The target is a bacterial DUF4258 domain-containing protein: MRIKFSRHAKRRAKLYRLSLLAIENVLKKENLSLGKHEIVEEMEGQKFPIKIVVSVEEDTVIVITAYPLKRRKKKR

The starting binder is a nanobody: EVQLQASGGGLVQAGGSLRLSCAASRSLSSFNVMGWYRQAPGKQRELVASINMFGTTNYPDSVKGRFAISRDNAENTVYLQMNSLKPEDTAVYYCNTVTLRGETFWGQGTQVTVSS

Predicted starting complex, target first:
């Protein structure tokens, strides 16, 4: 099983300073069925949880996008 | 349909080693996870090793450092190398898989007996 990053996912990882290796390490611990998945993980060195969107195919897990789930302070 | 054939069990003295094999009727690339379980008389079946589609392995503390799961994609076979065997490792060992489609299949058991 291979992990591939889309061009969009690579751009998003660069934008948010997300390690591609760290994303791969999160995915390698998962037992994912065929189809689309959203994984939310707290990653070392990151202030916010990271959402990773993947598509699982027969031979490949394609990372579609990844980004931090930032929470904005609400006004009272 | 997936058929799993477990083999390699037998009688061994404490401190010895055995290698179990689990041959699958389909390519291992179609499996999400494969595992080895064991069941001793009067006890519940317990996981002893698993390997996922990326090659990530997991072991309970009772066997960690003594057992090693591996796979050979060319032979459609998963192995369990069991070292430093103890009498408490005596059990029937089963392999299983969960496919990428979420289906679970079990092989028949193979007896492992560890004598003092």
């Amino acid at each position: 099983m291979r992990i591939k990053f889309s061009r969009h996912a690579k751009r998003r990882a660069k934008l948010y300073r997300l390690s591609l290796l760290a994303i791969e390490n999160v995915l390698k611990k998962e037992n994912l069925s065929l189809g689309k998945h959203e994984i939310v993980e707290e990653m070392e060195g990151q202030k916010f949880p990271i959402k990773i969107v993947v598509s699982v195919e027969e031979d490949t897990v394609i990372v579609i996008t990844a980004y931090p789930l930032k929470r904005r302070k609400k006004k009272r | 349909e997936v058929q799993l054939q477990a083999s390699g069990g037998g009688l061994v003295q404490a401190g010895g080693s055995l290698r179990l094999s689990c041959a699958a009727s389909r390519s291992l690339s179609s499996f999400n996870v494969m595992g080895w379980y064991r069941q001793a008389p009067g006890k519940q079946r317990e996981l002893v090793a698993s390997i996922n589609m990326f090659g990530t392995t997991n072991y309970p503390d009772s066997v960690k450092g003594r057992f090693a799961i591996s796979r050979d994609n060319a032979e459609n076979t998963v192995y369990l190398q069991m070292n430093s065997l103890k009498p408490e490792d005596t059990a029937v060992y089963y392999c299983n898989t969960v496919t990428l489609r979420g289906e679970t299949f079990w092989g028949q058991g193979t007896q492992v007996t560890v004598s003092s």

The site comprises target helix residues L27, K28 and K29, strand residues I3, E57 and V61, and loop residues M1, E30 through L34, and E58. Initially, the binder's CDR1 meets target N31 and L32, CDR2 reaches from M1 and I3 to the backbone of K28 and E30, and CDR3 lies against M1 and L34. Numbering is sequential along each chain, not an antibody scheme.

Every structure and outcome here is computed, with nothing measured experimentally. Each round mutates the best binder so far, the incumbent.

## Round 1: S29->K

Binder S29, in CDR1, only grazes target E58. With lysine there, predicted affinity increases, and the mutation is kept. The contact stays marginal, while binder L100 loses touch with target M1. A positive charge near an acidic loop may help, but no salt bridge appears.

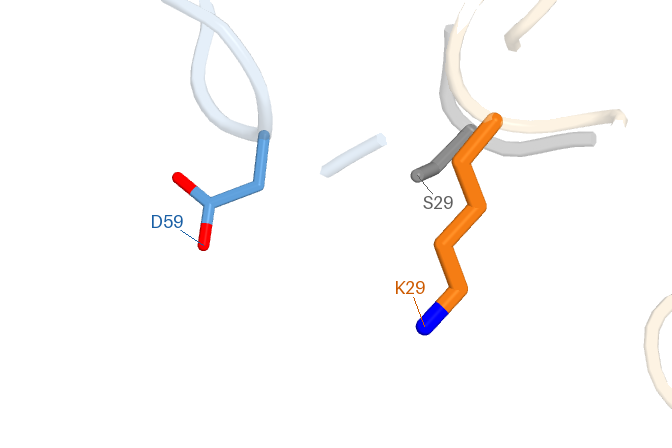
S29->K near target D59, with the old side chain gray, the new one orange and the target blue. These views use one predicted model apiece and draw its polar contacts as dashes; a bond that most other predictions lack is treated as absent in the text.

## Round 2: K29->Y, V33->H, N52->V, F54->Y

Binder K29 brushes target E58, and V33 rests on target N31. In CDR2, N52 hydrogen-bonds to the target backbone at K28 and E30, while F54 sits among target M1, I3, L27, K28 and V61.

The set is strongly disfavored by the calculation and yields no reliable complex. Valine cannot make asparagine's side-chain hydrogen bonds, and tyrosine brings a hydroxyl into greasy surroundings, but neither is individually implicated.

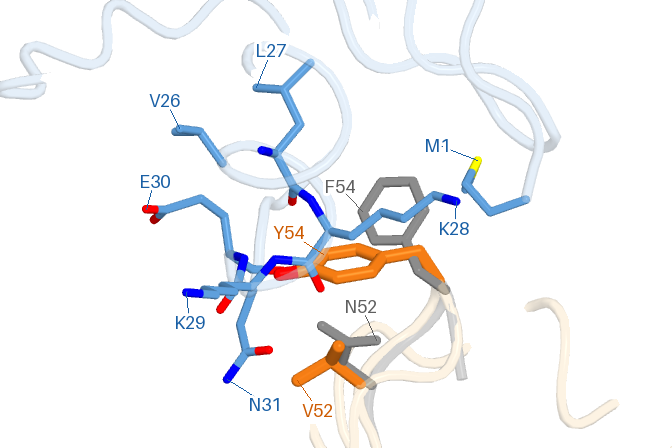
F54->Y and N52->V overlaid on the earlier pose, near target M1 and V26 through N31.

## Round 3: N52->D

Binder N52 hydrogen-bonds to the backbone of target K28 and E30. This one mutation is predicted to weaken binding greatly, leaving the docking uncertain. Aspartate has nearly the same shape but trades the amide's hydrogen-bond donor for a negative charge, which probably suits backbone carbonyls poorly.

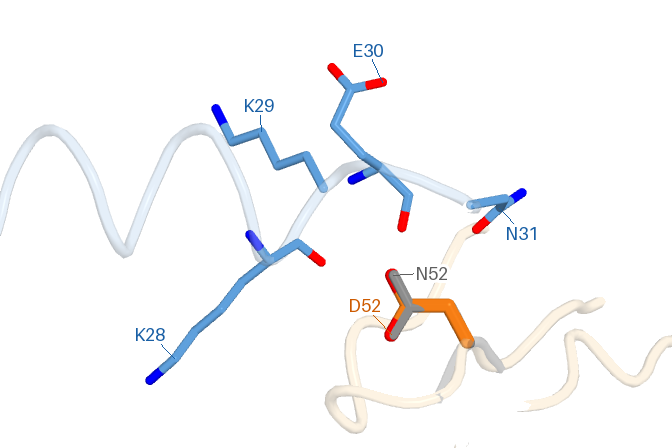
N52->D overlaid on the earlier pose, beside target K28 through N31.

## Round 4: M53->I, T56->Y

In CDR2, M53 touches target M1 and L32, and T56 hydrogen-bonds to the target K28 backbone. The pair is predicted to be advantageous and joins the incumbent.

I53 touches only M1, while Y56 gives up the hydrogen bond to lie against target K29. Binder L100 regains target M1, though N32 loses its packing against target L32 and F54 loses target V61. An aromatic ring along lysine's hydrocarbon stem is a plausible gain, but this round cannot divide the credit.

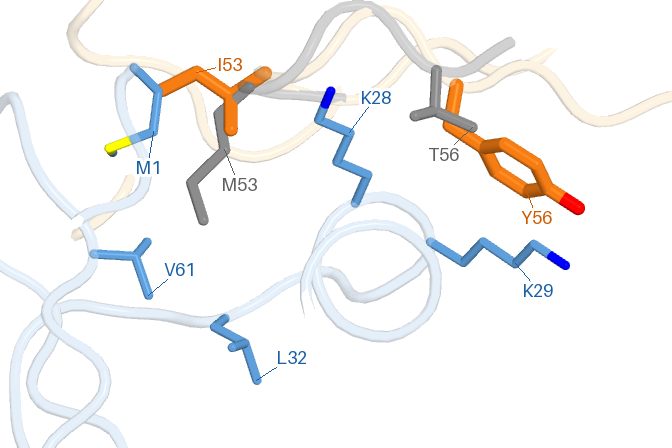
M53->I and T56->Y with target M1, K28, K29, L32 and V61.

## Round 5: V33->H

Binder V33 leans on target N31. Histidine is predicted to be tolerated, with no real gain, so the incumbent stays. H33 keeps the contact, but binder N32 and N52 both lose hydrogen bonds to N31, suggesting that those bonds are dispensable or compensated.

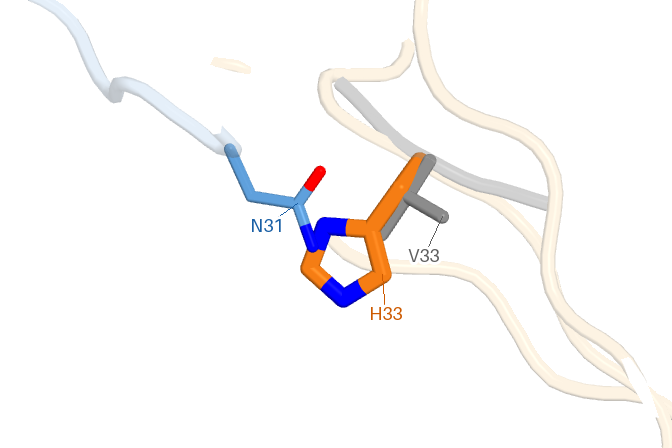
V33->H beside target N31.

## Round 6: Y56->W

Binder Y56 lies against target K29. Predicted affinity decreases sharply with tryptophan. W56 still touches K29, so the contacts do not explain the drop. The larger ring may simply fit less well.

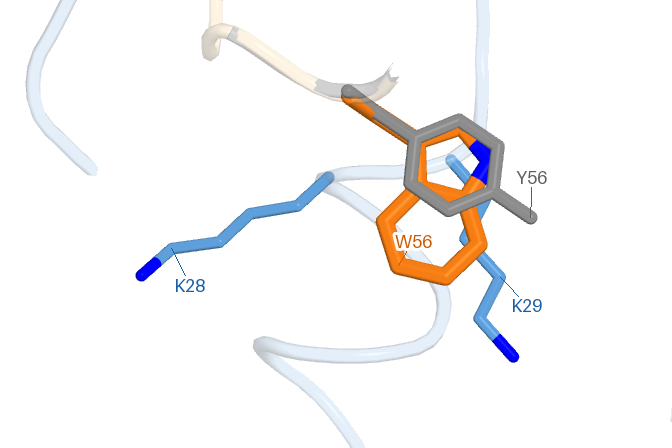
Y56->W beside target K28 and K29.

## Round 7: F31->M, V33->T, I53->F, Y56->S

Binder F31 has no lasting target contact, while V33, I53 and Y56 meet target N31, M1 and K29, respectively. The predicted effect is strongly negative, and the binder cannot be placed reliably. Added bulk at 53 and the missing ring at 56 are both possible causes.

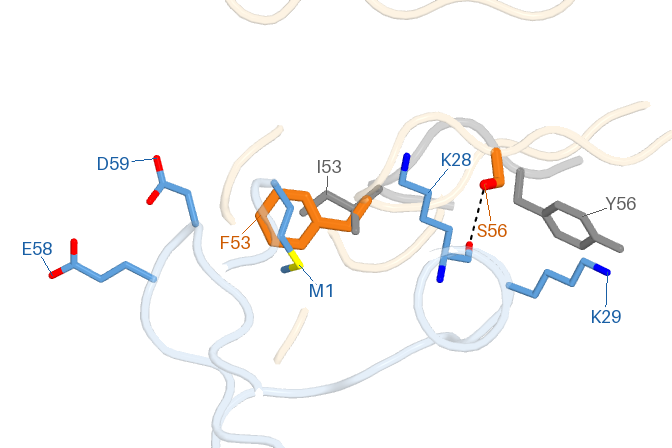
I53->F and Y56->S with target M1, K28, K29, E58 and D59.

## Round 8: N32->Q, N52->P, I53->M, F54->L

Binder N32 hydrogen-bonds to the target backbone at N31 and L32, and N52 bonds to target K28, E30 and N31. I53 and F54 share target M1, with F54 also reaching I3 and K28.

The calculation heavily disfavors the combination and finds no dependable pose. Proline removes the amide at 52 and constrains the loop, which might suffice, though the other mutations could contribute.

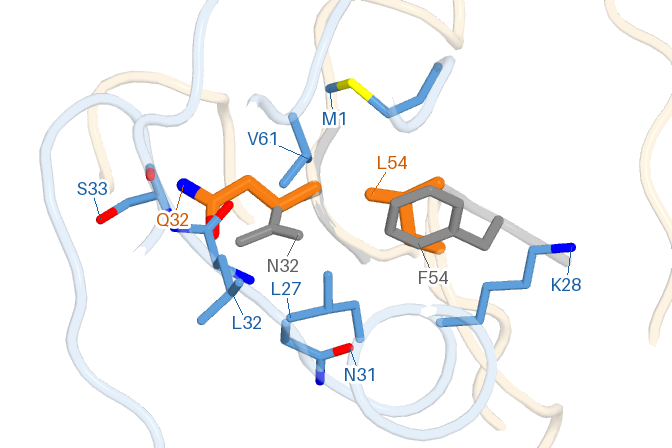
F54->L and N32->Q overlaid on the earlier pose, near target M1, L27, K28, N31, L32 and V61.

## Round 9: K29->V, F54->L, Y56->F, L100->V

Binder K29 skims target E58, F54 contacts target M1, I3 and K28, and Y56 covers target K29. In CDR3, L100 touches target M1, L34 and E58 and makes a backbone-to-backbone hydrogen bond with L34.

Together the mutations are predicted to be very damaging, and no convincing complex emerges. Smaller side chains at 54 and 100 may leave the hydrophobic surface around M1 underfilled.

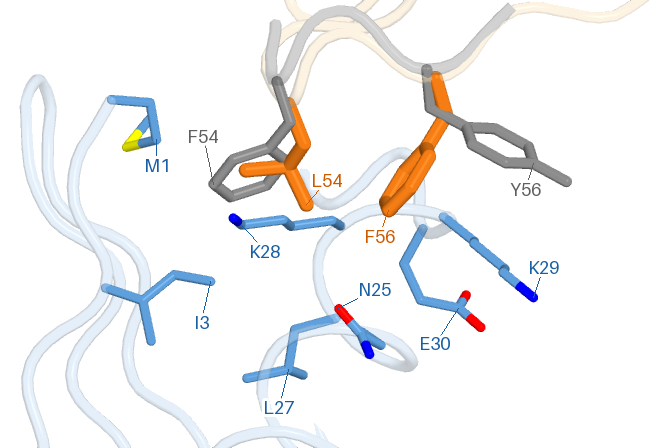
F54->L and Y56->F overlaid on the earlier pose, near target M1, I3 and L27 through E30.

## Round 10: I53->W

Binder I53 rests against target M1. Tryptophan here is predicted to weaken binding substantially. W53 keeps M1 and adds target D59, and binder F54 picks up target L27, but N52 loses its bond to target N31. Perhaps the large ring shifts CDR2 unfavorably; extra contacts need not mean a better fit.

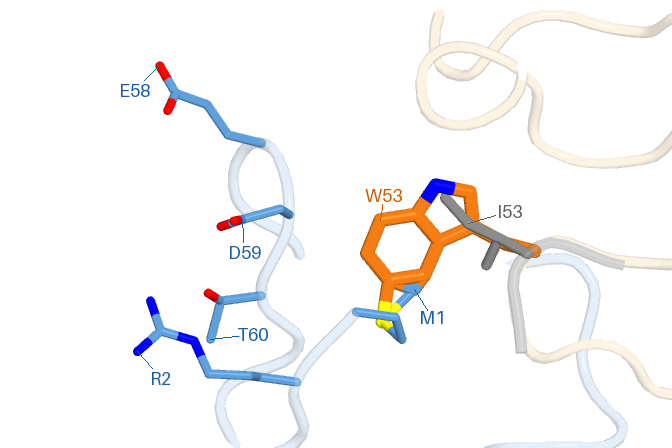
I53->W with target M1, R2, E58, D59 and T60.

## Round 11: N32->S, Y56->W, L100->M, R101->L

Binder N32 bonds to the target N31 and L32 backbone, Y56 meets target K29, and L100 contacts target M1, L34 and E58. Binder R101 forms a salt bridge with that glutamate.

Predicted affinity falls steeply, with no trustworthy pose. Leucine cannot keep the salt bridge, but Y56->W was already costly alone, so little can be concluded about the rest.

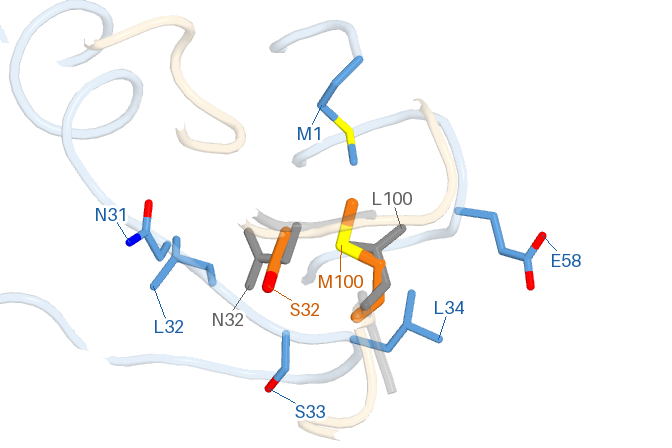
L100->M and N32->S overlaid on the earlier pose, near target M1, N31 through L34, and E58.

## Round 12: F31->M

Binder F31, in CDR1, makes no steady contact with the target. The predicted effect is neutral, and the incumbent stands. Methionine makes no steady contact either, consistent with a position outside the interface.

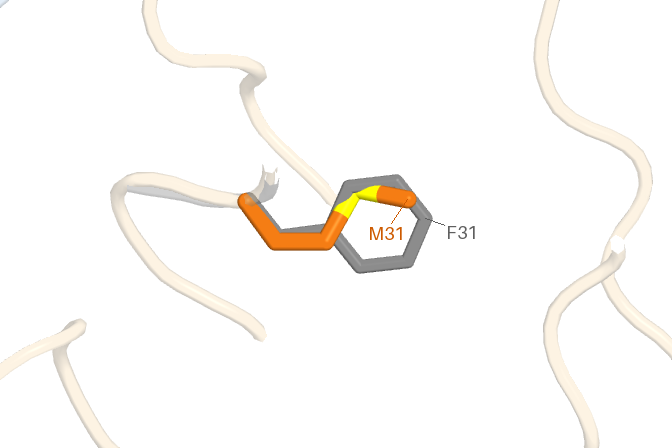
F31->M, with no target residue close enough to be drawn.

## Round 13: F31->M, V33->H, M34->E, T104->E

Binder V33 touches target N31, whereas F31, M34 (CDR1) and T104 (CDR3) have no persistent target contacts. This set is favored by the calculation, and all four mutations are carried forward.

H33 stays against N31, binder N32 and N52 again lose their hydrogen bonds to it, and the other mutated positions remain out of contact. None of that explains the gain. Since F31->M and V33->H were each neutral alone, the glutamates may complement the lysine- and arginine-rich target at long range, but neither is tested separately.

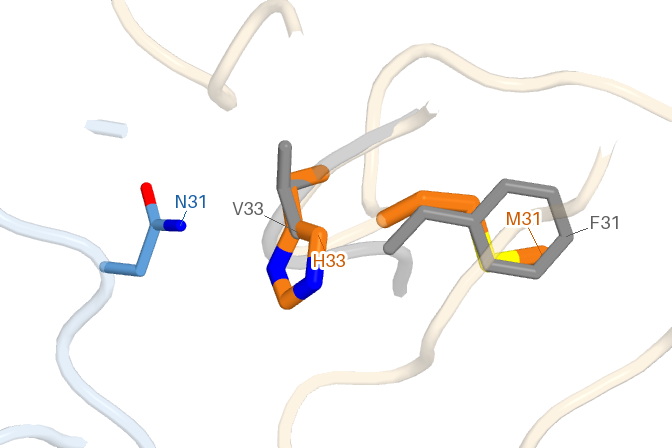
V33->H and F31->M, with target N31.

## Round 14: N32->D, F54->N, Y56->N, R101->H

Binder N32 now rests on target N31, and R101 on target L34. F54 contacts target M1, I3 and K28, and Y56 contacts target K29. The calculation strongly disfavors this variant and leaves its placement unresolved. Replacing both CDR2 rings with small amides probably sacrifices much of the nonpolar packing.

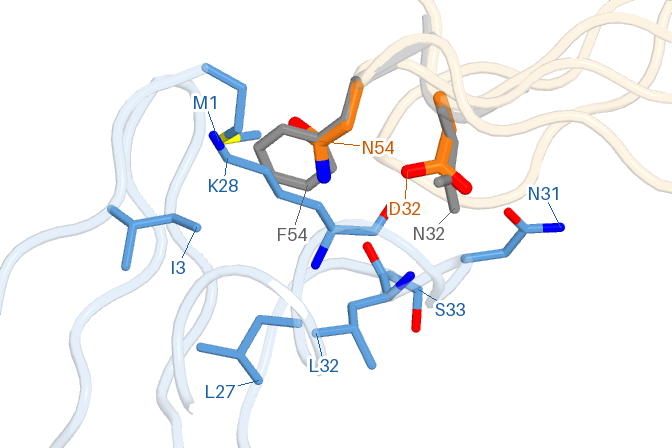
F54->N and N32->D overlaid on the earlier pose, near target M1, I3, L27, K28, N31 and L32.

## Round 15: F54->L, L100->F

Both binder residues touch target M1, with F54 extending to I3 and K28, and L100 to L34 and E58. The swap is predicted to be highly damaging, and no credible pose remains. Both positions stay hydrophobic, so shape likely matters at one or both.

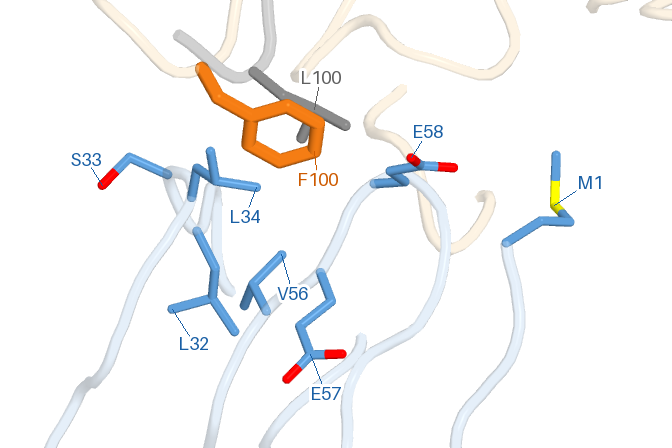
L100->F with target M1, L32 through L34, and V56 through E58.

## Round 16: N52->R, I53->V

Binder N52 bonds to the target K28 and E30 backbone, while I53 touches target M1. Predicted affinity decreases greatly, and the docking becomes unreliable. Arginine can donate hydrogen bonds but is probably too long to reproduce asparagine's geometry. The smaller valine may also cost some packing.

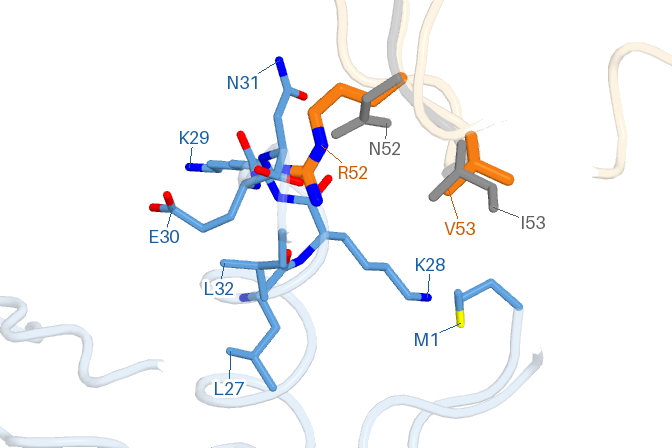
N52->R and I53->V overlaid on the earlier pose, near target M1 and L27 through L32.

## Round 17: Y56->T

Binder Y56 sits against target K29. Restoring the original threonine is predicted to weaken binding. T56 recovers its hydrogen bond to the target K28 backbone, but that appears to be worth less than tyrosine's packing, supporting a role for Y56 in the round 4 gain.

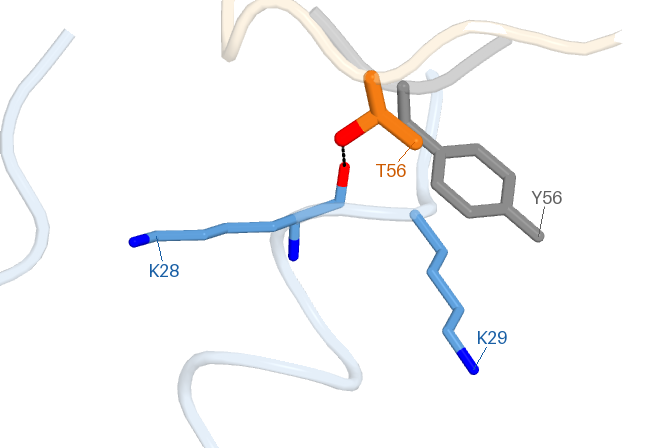
Y56->T beside target K28 and K29.

## Round 18: Y56->R

The incumbent's Y56 again starts out against target K29. With arginine, the predicted effect is severely negative, and no well-supported pose is found. A positive charge beside target K28 and K29 is likely repulsive.

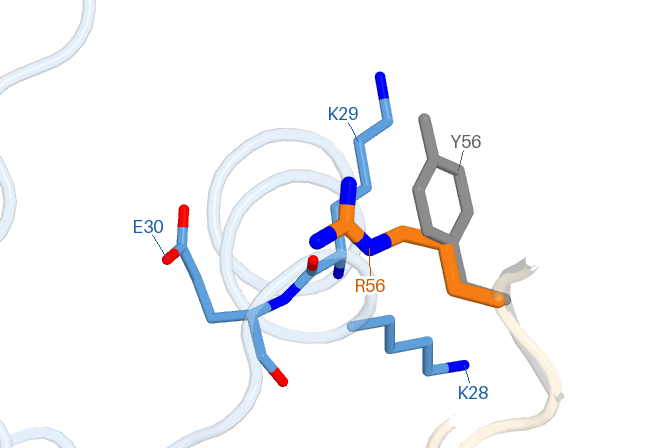
Y56->R overlaid on the earlier pose, beside target K28, K29 and E30.

## What the target wants

The best design overall comes from round 13: EVQLQASGGGLVQAGGSLRLSCAASRSLKSMNHEGWYRQAPGKQRELVASINIFGYTNYPDSVKGRFAISRDNAENTVYLQMNSLKPEDTAVYYCNTVTLRGEEFWGQGTQVTVSS

It carries S29->K, F31->M, V33->H, M34->E, M53->I, T56->Y and T104->E. The calculation favors it over the start by a wide margin and models its interface confidently.

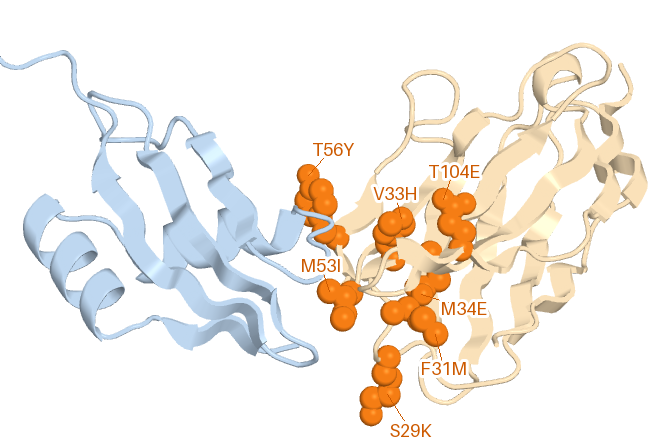
The final complex, target pale blue and binder pale orange, with side chains that differ from the start as orange spheres.

The predictions favor an interface centered on CDR2: asparagine at binder position 52 for the target K28 and E30 backbone, a moderately sized hydrophobe at 53 against target M1, and tyrosine at 56 along target K29. They also support keeping F54 against target M1, I3 and K28, and L100 against target M1 and L34, although these were changed only in combinations. Binder N32 and H33 flank target N31, and R101 rests on target L34.

Around the edges, the calculations favor lysine at binder position 29, accept methionine at 31 and histidine at 33, and favor a combination containing glutamates at 34 and 104. They argue against aspartate at 52, tryptophan at 53 or 56, arginine at 56, and replacing several core contacts at once.